Biochemist: What surface does this binder cover, and on which protein?

Structural biologist: A patch of loops and neighbouring helices on an alpha/beta hydrolase fold-5 domain-containing protein from a Candidatus Lokiarchaeota archaeon. The 83-residue minibinder lays its first helix across it. Every structure and outcome here is a computed prediction, not a laboratory measurement.

Biochemist: The target reads: MKNIIFIHGLESSGKGFKGTYLKNLFPDILTPNFIKYNVNITLENLLKNRMGQLNLILKERKLWTIIGSSFGGLMATLYAFRNSEKIERLILLAPFLATPMLQIDNISPLNIPTIIFHGRHDEIAQYKASREQAYQLFTNLEFVTTEDHHDLNNTITTLNWSKLII

The starting binder, our initial running best, reads: MKKTLSERREINQIRFKVMTLITRVKRKLKKKKGGDFFGSSSFYKDVFKTFQSFFKNEDYNDDSFTFMKVFMDILKKFLKKFE

Predicted complex (target, then binder):
């Protein structure tokens, strides 16, 4: 019934902590492995390649719940701007939004139900810039500040995932 | 003069890359020495300490921006030694 995907971050995989945790809770969740990051690839080229993978994975279904972490949160947001009719909701974990890789000139904000969890102490996807950007991108947004850092490992295990997904 | 939104977003992308590389370097050094490797290499300890002080300052200027780019190149070269 539910089409649910988890999009991992830059240096992680679908078999990382978050992907494994979510798979144990929801065995039918998709936790694909995207092309591995190495320091010799630009973030722009990696994003292009990973978005190609994401498009193929999501191609045949609709009513997606997309969970995106960090760089995967950027991917989820880009996908949503291009395919809003296919998405039921977004759950973003410290998403990397304040970046020129996400073009914001002359965009119409998304009205897809979106919840963002972001650590107040995040110095990687810097908290203040991330929050500012999120309010420009989403009109149906719940932004949840946590007392956490970028990885959100404490936050992830305390969330009521049944409520967020269902 | 305050930086524009476009300039701040560029800086945030460099921050994201640099902090990711720092985390990876720390993990590789810890794995090799069980957390003792930083104590034996005063150069990398000083580089990390200097870089951490830049991140405590929220006022990024042109010199900070240039240093971040140079620092990123140093970290990339360091990581290639572990490949």
């Amino acid at each position: 019934m539910k089409n649910i995907i988890f999009i991992h971050g830059l240096e992680s995989s679908g078999k990382g902590f978050k992907g494994t945790y979510l798979k144990n809770l929801f065995p039918d969740i998709l936790t694909p492995n995207f092309i591995k990051y190495n320091v010799n690839i630009t973030l722009e080229n990696l994003l292009k390649n990973r978005m190609g993978q994401l498009n193929l994975i999501l191609k045949e279904r609709k009513l997606w719940t997309i969970i995106g972490s960090s760089f995967g949160g950027l991917m989820a947001t880009l996908y949503a701007f291009r395919n809003s009719e296919k998405i039921e909701r977004l759950i973003l974990l410290a998403p990397f939004l304040a970046t020129p890789m996400l073009q914001i000139d002359n965009i119409s904000p998304l009205n897809i139900p979106t919840i963002i969890f972001h650590g107040r102490h995040d110095e990687i996807a810097q908290y203040k810039a991330s929050r500012e950007q999120a309010y420009q991108l989403f009109t149906n947004l719940e932004f949840v500040t946590t007392e956490d850092h970028h990885d959100l490992n404490n936050t992830i295990t305390t969330l009521n995932w049944s409520k967020l997904i269902i | 003069m305050k930086k524009t939104l476009s300039e701040r977003r560029e800086i945030n992308q460099i921050r994201f890359k640099v902090m990711t590389l720092i985390t990876r370097v720390k993990r590789k050094l810890k794995k090799k020495k069980g957390g003792d490797f930083f104590g034996s290499s005063s150069f990398y300890k000083d580089v990390f300490k200097t870089f951490q002080s830049f991140f405590k300052n929220e006022d990024y200027n042109d010199d900070s921006f240039t240093f971040m780019k140079v620092f990123m190149d140093i970290l990339k070269k360091f990581l290639k030694k572990f490949e």

In the first step, Lys17 in binder helix 1 rests on target Leu43, and Leu79 in helix 3 grazes target Val39. How does Lys17Glu/Leu79Val compare in affinity?

Structural biologist: It is predicted to outperform the start and becomes the running best. Glu17 keeps Leu43 and hydrogen-bonds to target Tyr37, while Val79 and binder Lys76 and Lys80 settle against Val39. Either mutation could be responsible.

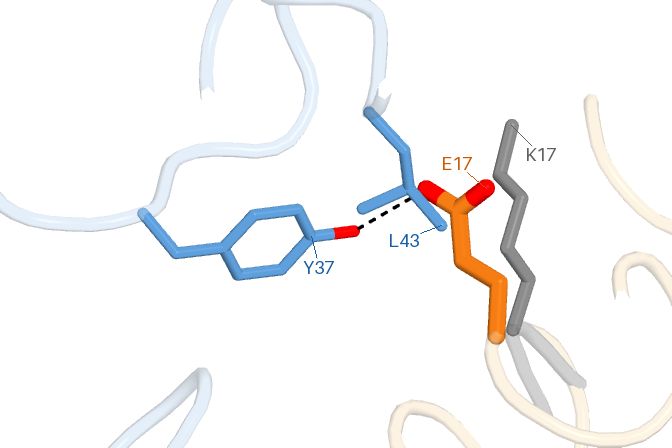
Lys17Glu beside target Tyr37 and Leu43, with the old side chain gray, the new one orange and the target blue. In every panel, a dashed line is a polar contact in that particular model; only those that persist from model to model count as bonds in the text.

Biochemist: Binder Arg9 hydrogen-bonds to target Gln133 and the backbone of Thr99 and Leu102, Asn12 lies on target Ala98, and Glu17 bonds to Tyr37. Would Arg9Asn/Asn12His/Glu17Leu bind better or worse?

Structural biologist: Neither; the prediction is about the same, so the running best stays. Those hydrogen bonds disappear, but His12 reaches target Ala129 and Leu17 lies against Tyr37 and Leu43, perhaps compensating.

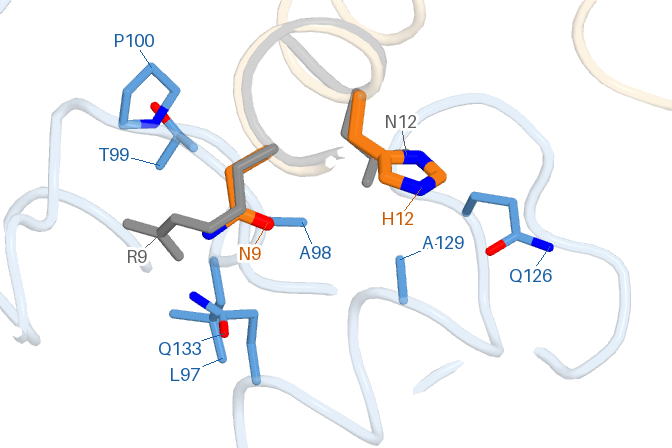
Arg9Asn/Asn12His near target Ala98, Thr99, Pro100, Ala129 and Gln133.

Biochemist: Binder Glu10 brushes target Pro100, and Phe16 sits among target Leu10, Phe71, Phe96 and Ile124. Tell me if Glu10Ile/Phe16Ile compromises binding.

Structural biologist: Yes, severely in the prediction, and it is dropped. No reliable pose emerges. Isoleucine probably cannot fill that hydrophobic pocket as a ring does, though Glu10 changes too.

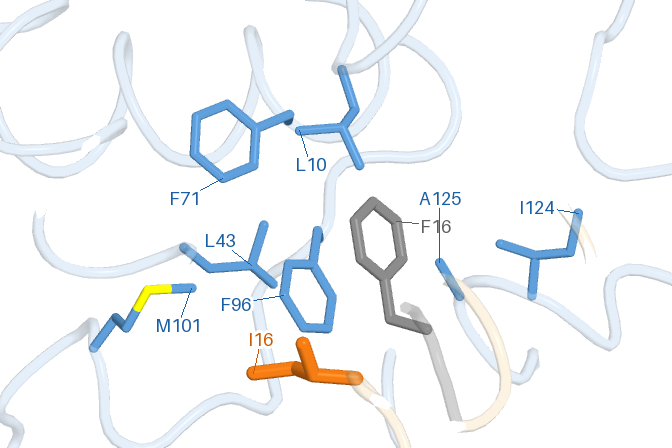
Phe16Ile laid onto the earlier pose, among target Leu10, Phe71, Phe96 and Ile124.

Biochemist: Binder Thr23 skims target Ile124, Arg24 touches Tyr37 and pairs with target Glu11, and Lys80 contacts Val39 and target Asn40. How does Thr23Arg/Arg24Lys/Lys80Arg affect the thermodynamic favourability of binding?

Structural biologist: It is predicted to go up, and all three are carried forward. Arg23 lies along Ile124 and forms a salt bridge with target Asp151. Lys24 keeps Glu11, binder Arg27 joins it, and Arg80 preserves the lysine's contacts. Extra pairing with this acidic edge plausibly helps.

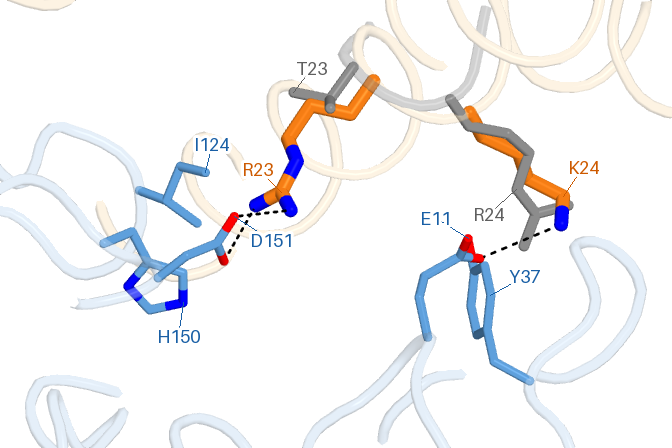
Thr23Arg/Arg24Lys near target Glu11, Tyr37, Ile124 and Asp151.

Biochemist: Binder Arg15 leans on target Gln126, while Glu7, Phe55 and Phe65 make no lasting contact. How does Glu7Gln/Arg15Asn/Phe55Val/Phe65Leu compare with the running best?

Structural biologist: It comes out ahead in the prediction and takes over. Asn15 hydrogen-bonds to the backbone of target Glu123, and Val55 in helix 2 now meets Gln126. The smaller residues may fit together better there, but no mutation is isolated. Gln7 and Leu65 stay off the interface.

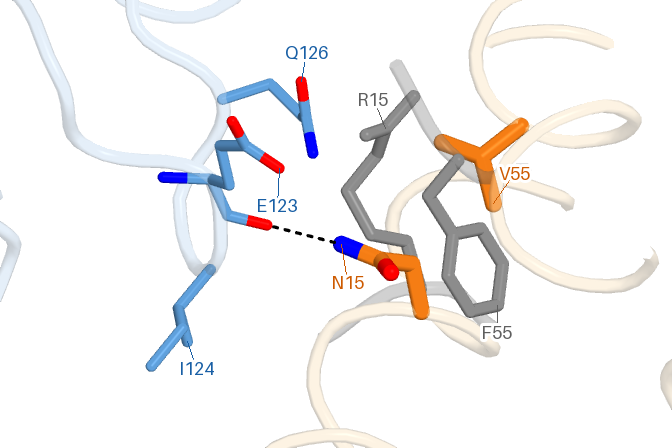
Arg15Asn/Phe55Val beside target Glu123, Ile124 and Gln126.

Biochemist: Binder Arg9 holds the loop around target Thr99, Asn12 touches Ala98, Phe16 fills its pocket and Met19 covers Ile124. Would Arg9Lys/Asn12Ile/Phe16Tyr/Met19Lys bind better or worse?

Structural biologist: Far worse, by prediction, so it is discarded. The binder shifts, and none of the four keeps a stable contact. A hydroxyl at 16 and a charge at 19 may be costly to bury against hydrophobic surface.

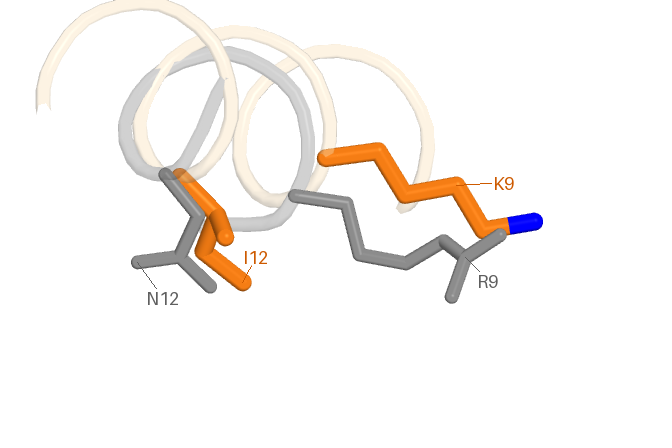
Arg9Lys/Asn12Ile with the old binder laid onto the new pose, and no target residue close enough to draw.

Biochemist: Binder Asn12 and Asn15 contact target Ala98 and Glu123 respectively; Met1 and Asp73 have no steady partner. Does Met1Asn/Asn12Gly/Asn15Ser/Asp73Gln compromise binding?

Structural biologist: Yes, predicted binding weakens, and the running best stands. Gly12 and Ser15 only graze the target, and Arg9 trades its backbone bonds for a salt bridge with target Asp105. Losing the Asn15 hydrogen bond may contribute.

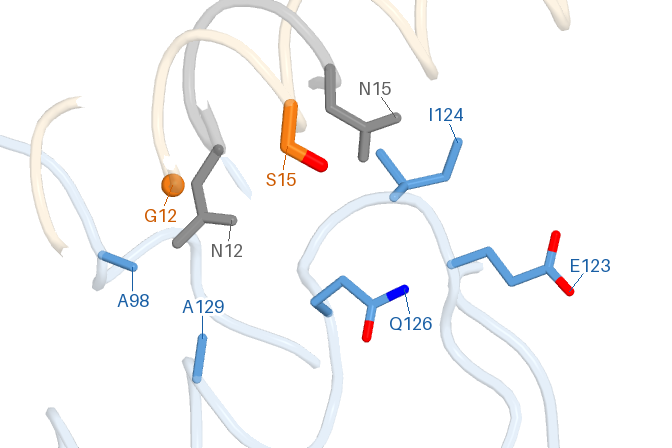
Asn12Gly/Asn15Ser near target Ala98, Glu123, Ile124 and Gln126.

Biochemist: Binder Glu10 is at the edge of Pro100, while Asn15, Glu17 and Arg80 hydrogen-bond to target Glu123, Tyr37 and Asn40 respectively. What does Glu10Gln/Asn15Asp/Glu17Asp/Arg80Phe do to the favourability of binding?

Structural biologist: The computed favourability drops sharply, and nothing is kept. There is no trustworthy pose to read. Asp15 would put negative charge near Glu123, and phenylalanine cannot replace arginine's hydrogen bond, but these explanations are tentative.

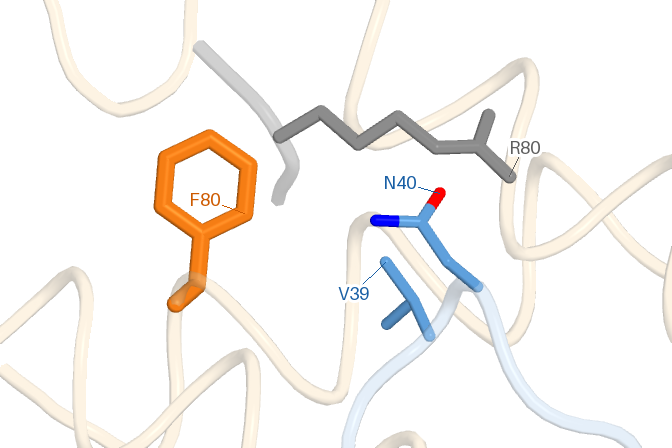
Arg80Phe laid onto the earlier pose, beside target Val39 and Asn40.

Biochemist: Binder Leu5 brushes target Ile104, Asn12 meets Ala98, and Glu17 and Arg80 bond to Tyr37 and Asn40. How does Leu5Ala/Asn12Ala/Glu17Lys/Arg80Trp compare in affinity?

Structural biologist: It is predicted to fall short and is set aside. Ala5 loses contact, while Ala12 keeps Ala98. Lys17 gives up Tyr37, Trp80 touches Asn40 without bonding, and Arg9 loses its hydrogen bonds as it pairs with Asp105. These losses probably add up.

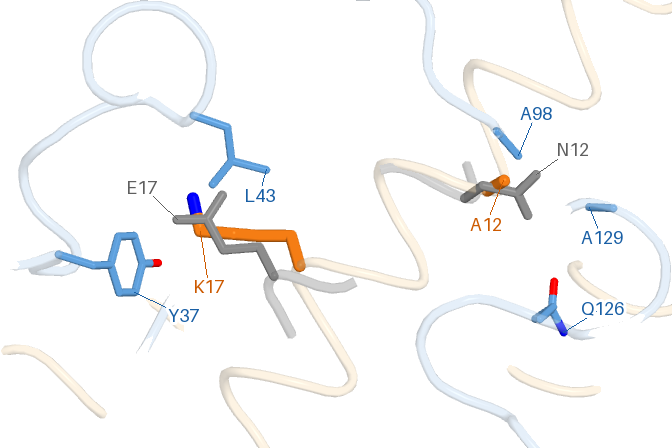
Asn12Ala/Glu17Lys near target Tyr37, Leu43 and Ala98.

Biochemist: Binder Asn12 rests on Ala98, and Thr20 on target Leu10 and Glu11. Would Asn12Gly/Thr20Met bind better or worse?

Structural biologist: About the same in the model, so the running best remains. Met20 adds Ile124, and binder Gln13 makes a backbone hydrogen bond with Ala98. Arg9 again exchanges its backbone bonds for Asp105, so that exchange need not be costly.

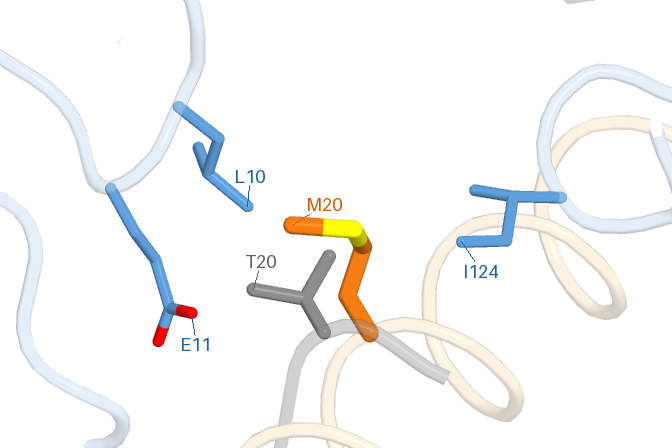
Thr20Met beside target Leu10, Glu11 and Ile124.

Biochemist: Binder Phe16 occupies the pocket, Val79 and Arg80 cover target Val39, and Arg80 bonds to Asn40. Tell me if Phe16Ile/Val79Asp/Arg80Met compromises binding.

Structural biologist: Yes, the predicted loss is large, with no dependable pose, and it is dropped. Phe16Ile is again a suspect, though a carboxylate against hydrophobic Val39 could also hurt.

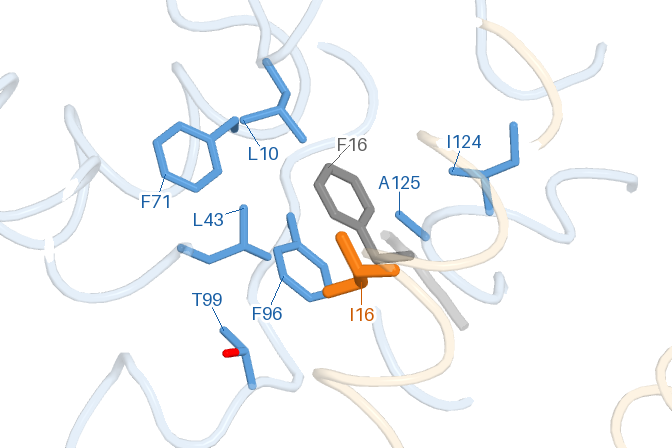
Phe16Ile laid onto the earlier pose, near target Leu10, Phe71, Phe96 and Ile124.

Biochemist: Binder Thr20 touches target Leu10 and Glu11, while Gly35 sits in a loop without steady contact. How does Thr20Met/Gly35Pro affect the favourability of binding?

Structural biologist: It is essentially unaffected in the prediction, and neither is adopted. Met20 touches only Leu10, Pro35 stays clear, and Arg27 loses its bridge to Glu11. That bridge appears dispensable here.

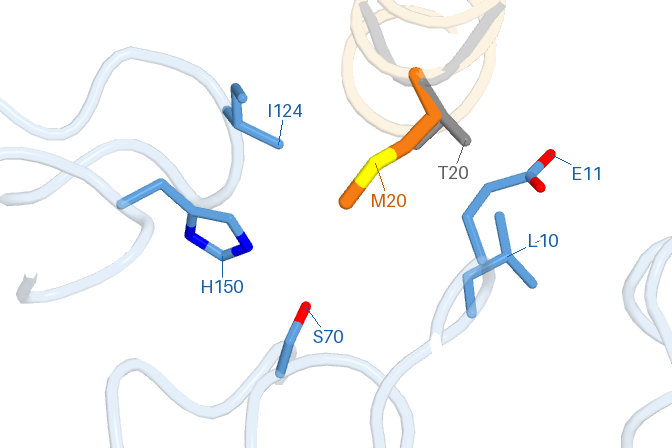
Thr20Met near target Leu10, Glu11, Ser70, Ile124 and His150.

Biochemist: Binder Ser6 has no regular partner, and Thr20 has the same two. How does Ser6Tyr/Thr20Met compare with the running best?

Structural biologist: The predicted affinities match closely, so nothing changes. Tyr6 reaches target Pro100, and Met20 keeps Leu10 but not Glu11. Methionine seems tolerated at 20 without an evident advantage.

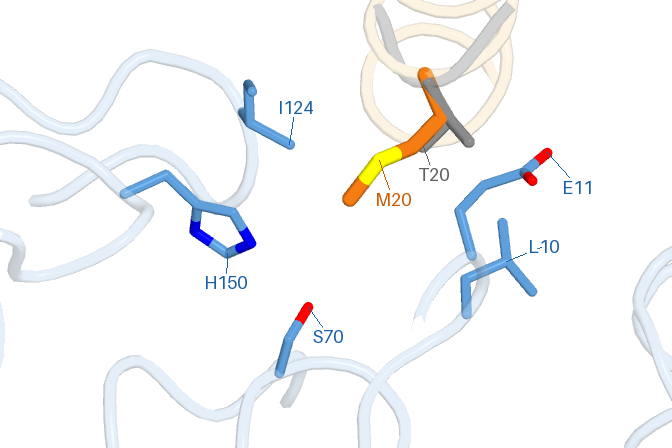
Thr20Met with target Leu10, Glu11 and Ile124 nearby.

Biochemist: Binder Asn12 lies on Ala98, Lys24 pairs with target Glu11, and Arg80 contacts Val39 and Asn40. Would Asn12Phe/Lys24Tyr/Arg80Gln bind better or worse?

Structural biologist: Worse, as modelled, and it is not kept. Phe12 adds target Gln126 and Ala129, and Gln80 retains both contacts, but Tyr24 scarcely reaches Glu11. The lost salt bridge is a plausible cause. The bulk at 12 may also matter, since Phe16 slips off Leu10.

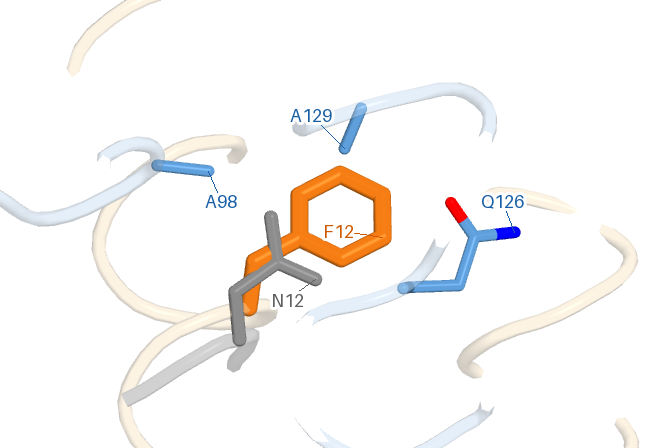
Asn12Phe beside target Ala98, Gln126 and Ala129.

Biochemist: Binder Asn12 touches Ala98, while Phe54 and Phe67, in helices 2 and 3, lack stable target contacts. Does Asn12Gly/Phe54Ile/Phe67Gln compromise binding?

Structural biologist: Yes, it is predicted to, and the running best holds. Ile54 and Gln67 remain off the interface, and the changes around Gly12 resemble those tolerated alongside Met20. Contacts therefore explain little; replacing the phenylalanines might disturb the binder's own fold.

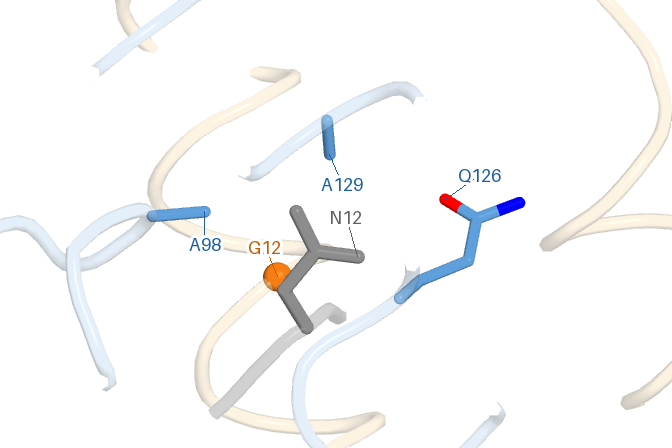
Asn12Gly near target Ala98, Gln126 and Ala129.

Biochemist: Which design is best overall?

Structural biologist: The one from step five, carrying Glu7Gln/Arg15Asn/Lys17Glu/Thr23Arg/Arg24Lys/Phe55Val/Phe65Leu/Leu79Val/Lys80Arg. It is predicted to bind far better than the start, with a confidently modelled interface.

Its sequence is: MKKTLSQRREINQINFEVMTLIRKVKRKLKKKKGGDFFGSSSFYKDVFKTFQSFVKNEDYNDDSLTFMKVFMDILKKFVRKFE

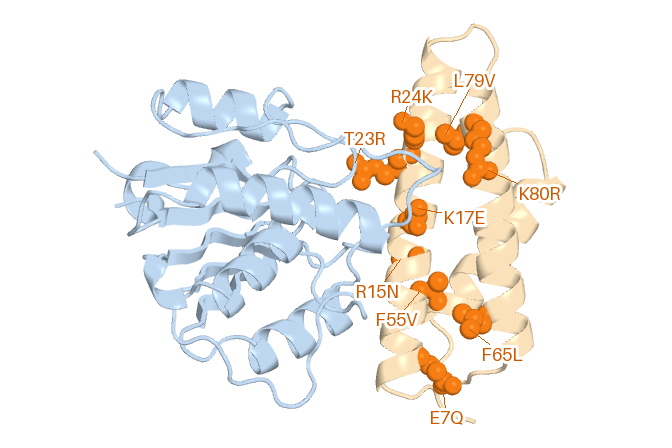
The final complex, with the target pale blue, the binder pale orange and side chains that differ from the start as orange spheres.

Biochemist: What does this target want from a binder?

Structural biologist: The predictions favour phenylalanine at binder position 16, in the pocket of target Leu10, Phe71, Phe96 and Ile124, with hydrophobic Met19 alongside. Around that centre they favour hydrogen bonding: binder Gln13 to target Glu44 and Thr99, Asn15 to the Glu123 backbone, and Glu17 to Tyr37. Arg9 grips the Thr99 loop, although one variant manages without it.

Positive side chains at binder 23, 24 and 56 suit target Asp151, Glu11 and Glu123. Valine suits 55 against Gln126 and 79 against Val39, and a hydrogen-bond donor at 80 suits Asn40. Position 20 accepts threonine or methionine.

They argue against replacing Phe16, putting aspartate at 15 or 79, removing the charge at 24, or changing Phe54 and Phe67 together. Each warning comes from combined mutations, so individual blame remains an inference.